A lone tryptophan, flanked by a strand of alternating acidic and tyrosine residues, marks the binding site on the target, a methylene-tetrahydrofolate reductase C-terminal domain-containing protein from a Chloroflexota bacterium. All structures and binding outcomes described here are computed rather than measured.

Target sequence: MEQCAFPRCKNLSDYEYIGRDICEIHWGLLCEADSKTEKGLLKKIGLVRNSKGSVVPIKRKGDEKD

Starting design, a 93-residue minibinder: QVFRFRFKFSEENRRVFRDPPPKVKELIRQILEQVAKGAKKIKIDTKNFTPAEERAVLMIAANAKRAGDPREALKLIPSPEFREELERFLREQ

Computed backbone of the complex, before any changes:
């Protein structure tokens, strides 16, 4: 069982979401988050909403994109 | 500690459950199948989902996994037709 991807979290993961291991506690937080809180939570695990509203990995420095 | 299905649904989330697009239905089936098979970690990919669709799917997953029973998540689905489809799907597992 993989550890939760959130910083300083020691829980084992219960979900794999877009390649991120997430425990039940943080999953609940994502489910209940308003848009601002959600943005902060997603960023902590390397995710962002794109212009279409879909959650995708944050592009790393040096990546080419269209 | 009461993290069961007590998440509040917005009206947007409720609409998703009333008339879910095929992609949402398919992901829900995949999630429930994983729970029915006893998966310890549920894999979820919401590529190209709207935020409301995504939230609805995350909540379905939470309710099914916490209960250890995919049928508990069916209580969140108001569409009798979709509920029956899922019940039939689960019988075939």
């Amino acid at each position: 069982m993989e550890q939760c991807a959130f910083p300083r979290c020691k829980n084992l993961s219960d979900y794999e979401y877009i390649g991120r291991d997430i425990c039940e506690i943080h999953w609940g937080l994502l489910c209940e988050a308003d848009s601002k809180t959600e943005k902060g939570l997603l960023k902590k695990i390397g995710l962002v909403r794109n212009s279409k509203g879909s959650v995708v990995p944050i592009k790393r420095k040096g990546d080419e994109k269209d | 500690q009461v993290f069961r299905f007590r998440f509040k649904f917005s009206e947007e989330n409720r609409r998703v459950f009333r008339d879910p697009p095929p992609k949402v239905k398919e992901l829900i089936r995949q999630i429930l199948e994983q729970v029915a098979k006893g998966a310890k970690k549920i894999k979820i990919d919401t590529k190209n989902f709207t935020p409301a669709e995504e939230r609805a799917v995350l909540m379905i997953a939470a309710n099914a996994k916490r209960a250890g029973d995919p049928r508990e998540a069916l209580k969140l689905i108001p569409s009798p037709e979709f509920r029956e489809e899922l019940e039939r799907f689960l019988r075939e597992q």

In the starting model, binder I42 and I44 form backbone hydrogen bonds with target D14, E16 and I18, while the binder's third helix lies against target W27. Each variant is built on and compared with the working design, the best one so far.

## Variant 1: F3L

In predicted binding, F3L ties with the starting design. The binder's loop phenylalanine rests against target I25, whereas leucine finds no stable partner, suggesting that this contact contributes little. The substitution is not kept.

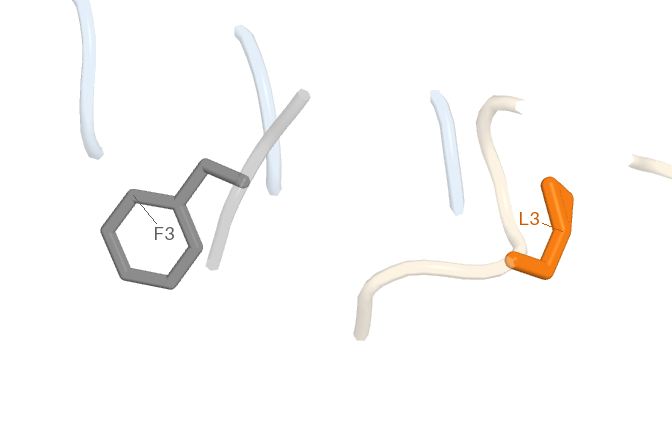
F3L, with the old binder overlaid on the new pose, the old side chain gray and the new one orange; target residues, blue in other close-ups, are too distant to draw. Dashes in these pictures mark polar contacts in a single prediction; some don't hold up in repeat predictions, and the text doesn't count them.

## Variant 2: I44Y

I44Y sharply reduces predicted binding and is discarded. Binder I44 pairs with the target strand while its side chain sits against target Y17 and W27. With tyrosine, no reliable bound arrangement emerges, possibly because the larger, polar-tipped ring fits poorly beside these aromatics.

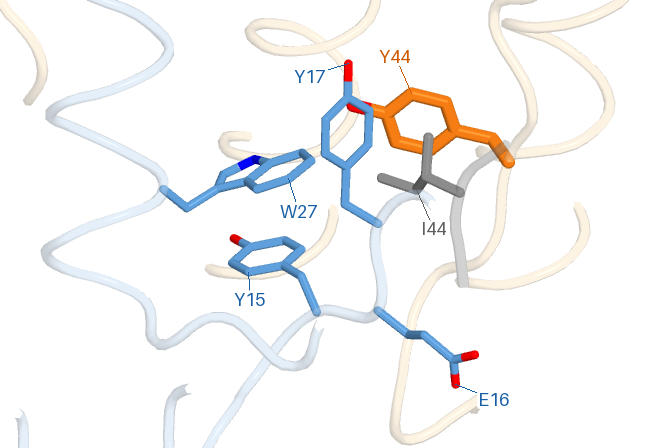
I44Y with target Y15, E16, Y17 and W27.

## Variant 3: R66Y

For R66Y, the predicted outcome is essentially unchanged affinity. Binder R66, on the third helix, forms a salt bridge with target E24, while tyrosine makes no lasting contact. The bridge therefore seems dispensable, though the working design retains arginine.

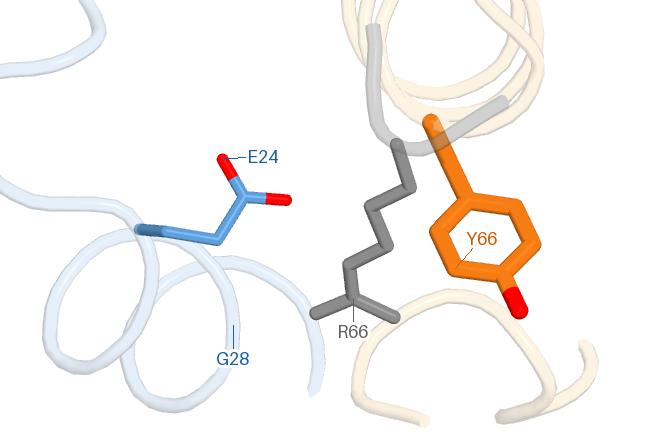
R66Y with target E24 and G28.

## Variant 4: K40L, I44K, L58S, M59A

Carrying K40L, I44K, L58S and M59A, the binder is predicted to be far weaker, and the set is dropped. Originally, binder K40 touches target M1, I44 and L58 meet target Y17 and W27, and M59 meets target C31. The variant cannot be placed reliably. Loss of nonpolar cover over the aromatics is a plausible cause, but this variant isolates no substitution.

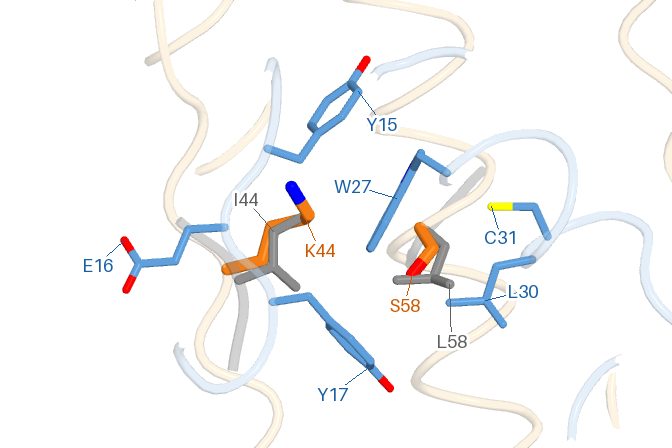
I44K and L58S with target Y15, E16, Y17, W27, L30 and C31.

## Variant 5: K65Y

Once K65Y is introduced, modelled binding becomes weaker. At this position on the binder's third helix, both side chains lie against target D14 and Y15, but tyrosine replaces the salt bridge to D14 with a hydrogen bond. A positive charge probably suits the aspartate better, and K65 stays.

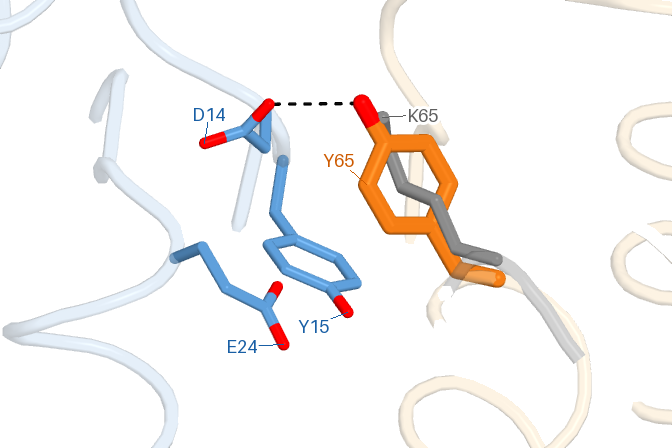
K65Y with target D14, Y15 and E24.

## Variant 6: F7W, I42H, L58F, A61S

With F7W, I42H, L58F and A61S, the binder is predicted to bind less tightly. Binder H42 preserves the strand pairing, S61 only grazes target Y15, and position 7 still lacks a stable partner. Binder F58 reaches target C31 but loses the backbone hydrogen bond to target W27. Crowding may contribute, although the effects cannot be separated. None is kept.

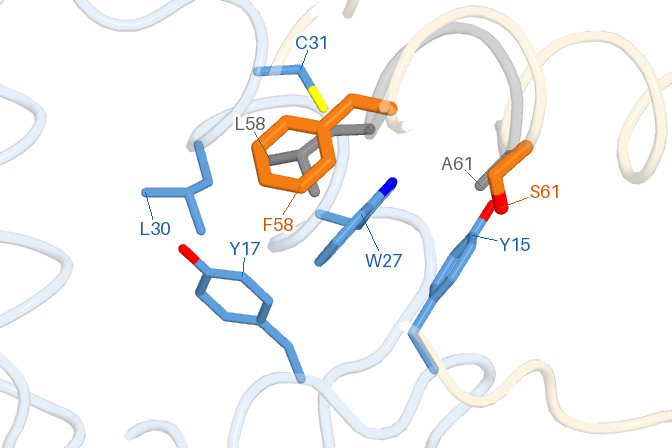
L58F and A61S with target Y15, Y17, W27, L30 and C31.

## Variant 7: L58N

L58N comes out about level with the working design in computed binding. Asparagine on the binder helix still touches target W27, but gives up leucine's backbone hydrogen bond to it and the contact with target Y17. The contacts do not explain this tolerance. L58 is retained.

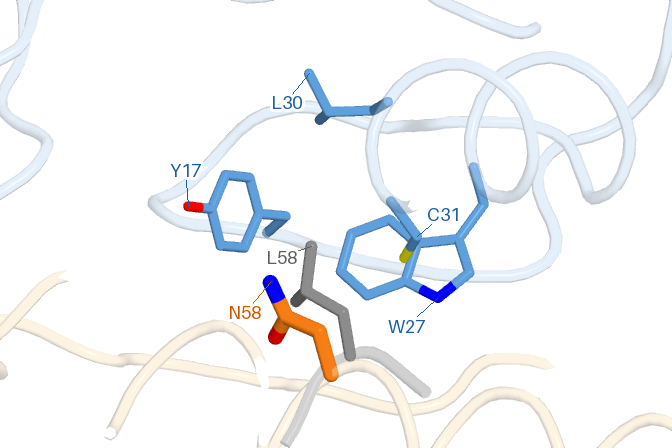
L58N with target Y17, W27, L30 and C31.

## Variant 8: R66E

R66E leaves predicted binding much as it was and is not adopted. Glutamate loses the salt bridge to target E24 and forms no stable contact of its own. Tolerance of even a reversed charge strengthens the inference that this bridge matters little.

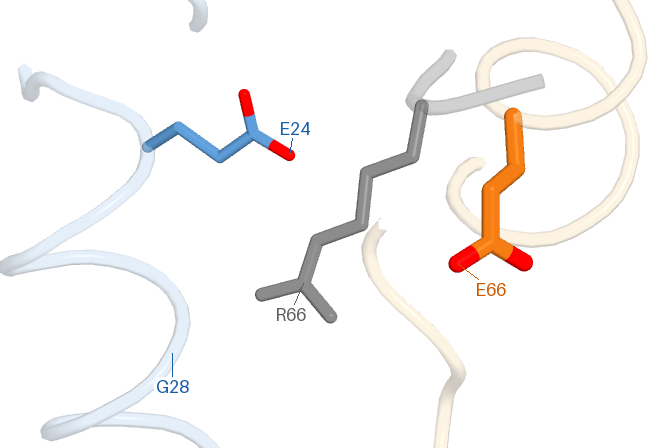
R66E with target E24 and G28.

## Variant 9: I44K

For I44K, the predicted outcome is a large loss of affinity, so I44 stays. The isoleucine's fit against target Y17 and W27 gives way to a complex too uncertain to interpret, perhaps because burying a charge there is costly. This substitution alone could account for variant 4.

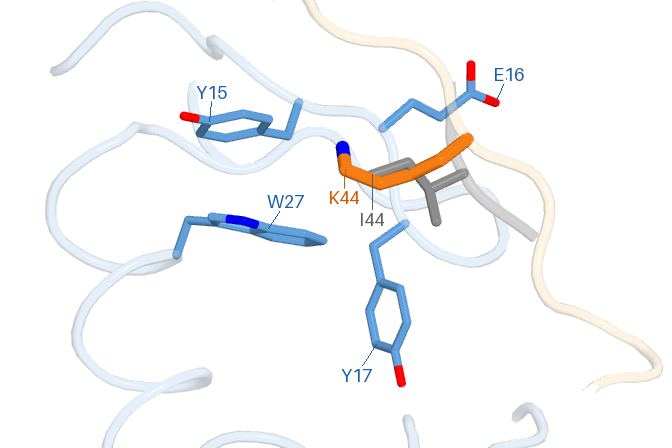
I44K with target Y15, E16, Y17 and W27.

## Variant 10: F7Q, K40Q, I44A, K65E

Carrying F7Q, K40Q, I44A and K65E, the binder is expected to be much weaker. No dependable binding mode remains. Alanine shortens the side chain facing target Y17 and W27, and glutamate puts a negative charge where binder K65 pairs with target D14. Either could matter, as could the two loop substitutions, and all are dropped.

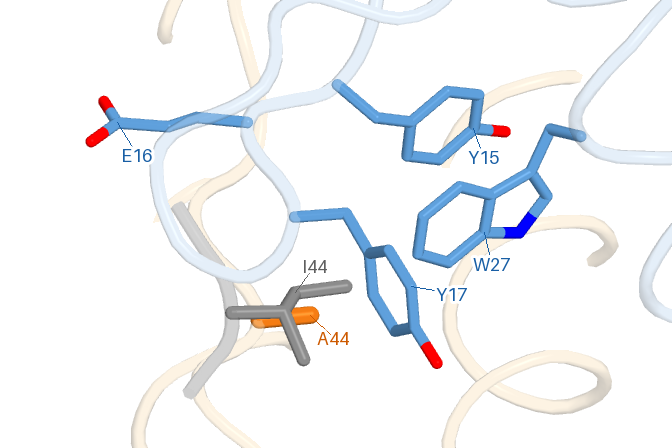
I44A with target Y15, E16, Y17 and W27.

## Variant 11: F7L

Once F7L is introduced, modelled binding is neither appreciably tighter nor weaker. Leucine in this binder loop reaches target C31 and E32, where phenylalanine has no persistent contact. Binder I44 and T46 meanwhile lose touch with target Y17, which may offset any gain. F7 is retained.

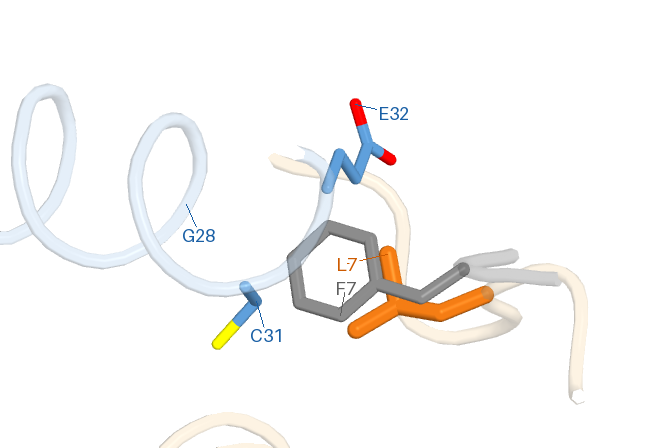
F7L with target G28, C31 and E32.

## Variant 12: R55L

With R55L, the binder is predicted to bind more tightly, and this becomes the working design. Binder R55, on the third helix, hydrogen-bonds to the backbone of target C31 and A33 and forms a salt bridge with target E38. Leucine holds no stable contact, but the binder shifts: its I44 trades target Y17 for Y15, its K47 meets target I18, and its F49 backbone bonds to target S54. The gain may come from this repositioning.

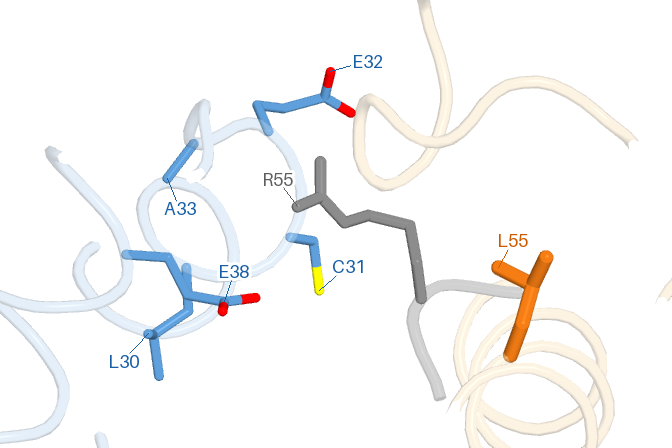
R55L with target L30, C31, E32, A33 and E38.

## Variant 13: K43H

Between K43H and the working design, the predicted advantage goes to the working design, which is kept. Both residues on the binder strand lie against target E16, and histidine adds a hydrogen bond to it. However, binder K41 loses its salt bridge to E16. That loss, or less positive charge beside the acidic strand, may outweigh contacts gained elsewhere.

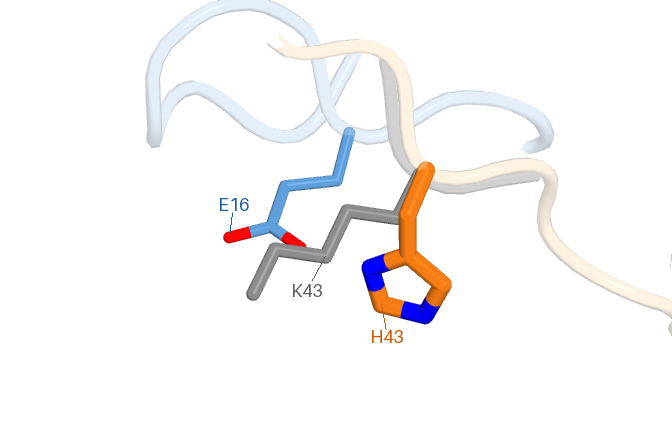
K43H with target E16.

## Variant 14: I42G

I42G greatly reduces predicted binding and is discarded. Binder I42 pairs with the backbone of target D14 and E16, whereas the glycine variant has no trustworthy placement. Glycine can form the same hydrogen bonds, but its flexibility and missing side chain probably destabilize the strand that presents them.

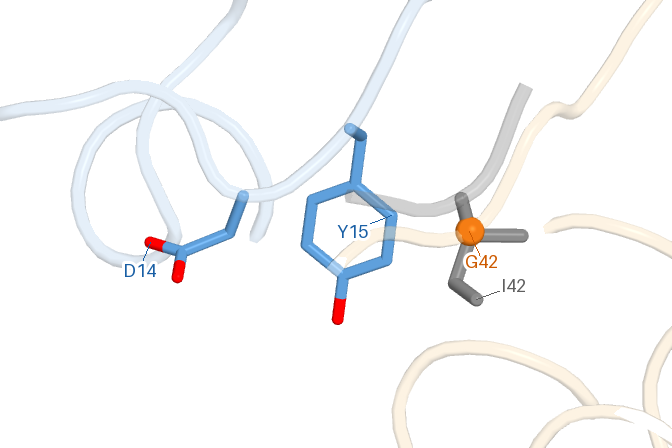
I42G with target D14 and Y15.

## Variant 15: K41T

For K41T, the predicted outcome is a loss of affinity. Binder K41, just before the strand, forms salt bridges with target E2, E16 and D21. Threonine stays against target D14, Y15 and E16 and hydrogen-bonds to target S13, which apparently does not compensate. The substitution is not kept.

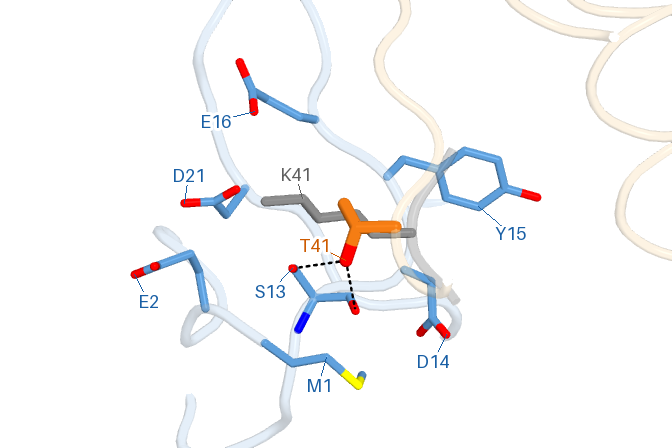
K41T with target M1, E2, S13, D14, Y15, E16 and D21.

## Variant 16: E54D

Carrying E54D, the binder is predicted to be stronger, and the substitution joins R55L in the working design. The shorter acid on the binder helix preserves the hydrogen bond to target Y17 and the salt bridge to target R49. Binder N48, P51 and L55 now contact target S54, R49 and C31 respectively, while the contacts gained in variant 12 disappear. Aspartate's shorter reach may seat the helix more favorably.

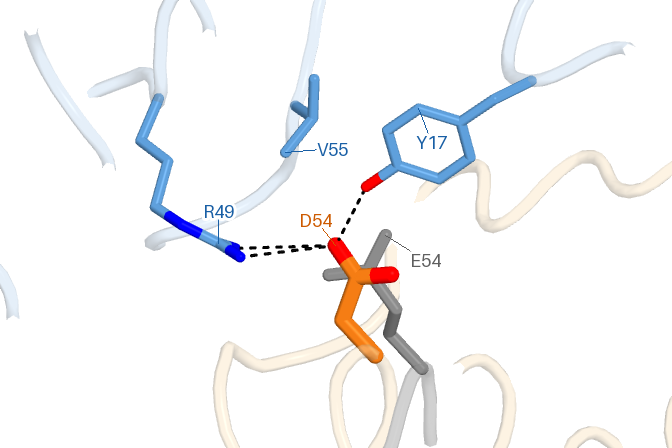
E54D with target Y17, R49 and V55.

## Variant 17: K40R, K41P, K47R, N48G

Once K40R, K41P, K47R and N48G are introduced, modelled binding becomes tighter, and all four loop substitutions are carried forward. Binder position 40 leaves target M1 for a salt bridge with target D14 and a hydrogen bond to the backbone of target S13. Binder P41 gives up lysine's salt bridges but stays against target D14, Y15 and E16.

Binder R47 rests on target I18, where lysine only brushes target S54, and binder G48 preserves the backbone bond to S54. The new arginine contacts and a proline-stiffened entry to the strand may both help, but no substitution can be credited alone.

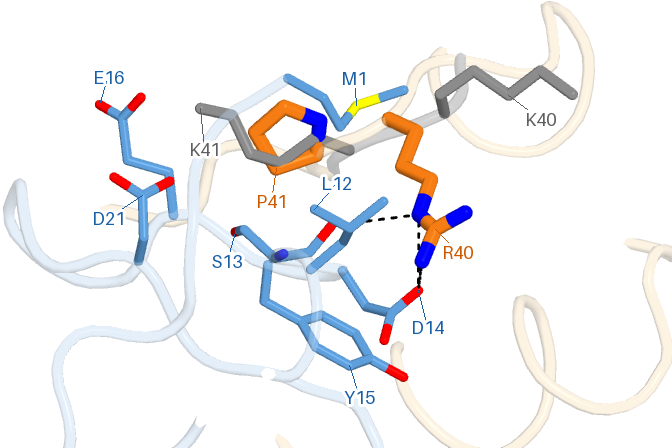
K41P and K40R with target M1, L12, S13, D14, Y15, E16 and D21.

## Final design and target preferences

The best design is variant 17, combining K40R, K41P, K47R, N48G, E54D and R55L. Its predicted binding is far better than that of the start, and its interface is modelled with confidence.

Final sequence: QVFRFRFKFSEENRRVFRDPPPKVKELIRQILEQVAKGARPIKIDTRGFTPAEDLAVLMIAANAKRAGDPREALKLIPSPEFREELERFLREQ

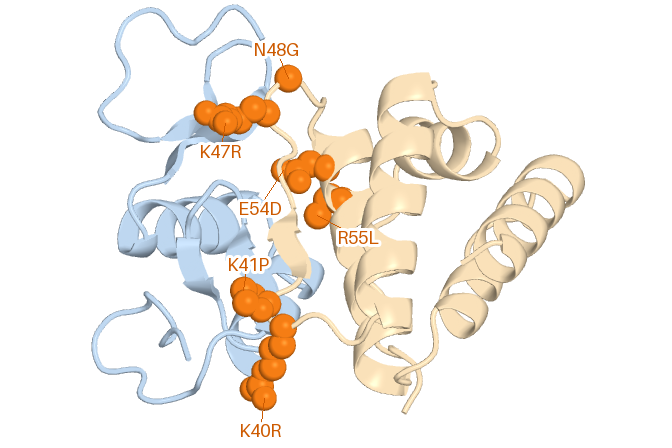
The final complex, with the target pale blue, the binder pale orange and side chains that differ from the start as orange spheres.

Above all, the predictions favor a binder strand paired with target residues 14 to 18, with isoleucine at binder positions 42 and 44. The branched, nonpolar I44 appears well matched to target Y17 and W27. Tyrosine or lysine there, or glycine at 42, is strongly disfavored, and alanine at 44 is suspect, though tested only in combination.

Along the target's acidic strand, the predictions prefer lysine to histidine at binder position 43 and to tyrosine at 65. Threonine is disfavored at 41, yet proline is accepted alongside R40, R47 and G48, so a charge at 41 is not always required.

On the binder helix, the predictions favor aspartate at 54, facing target Y17 and R49, and leucine over arginine at 55. Binder L58 covers target W27 but tolerates asparagine, and the single substitutions at binder positions 3, 7 and 66 make little difference. A modelled salt bridge is thus not enough reason to keep a residue: replacing binder K65 lowers predicted affinity, replacing R66 leaves it about the same, and replacing R55 raises it.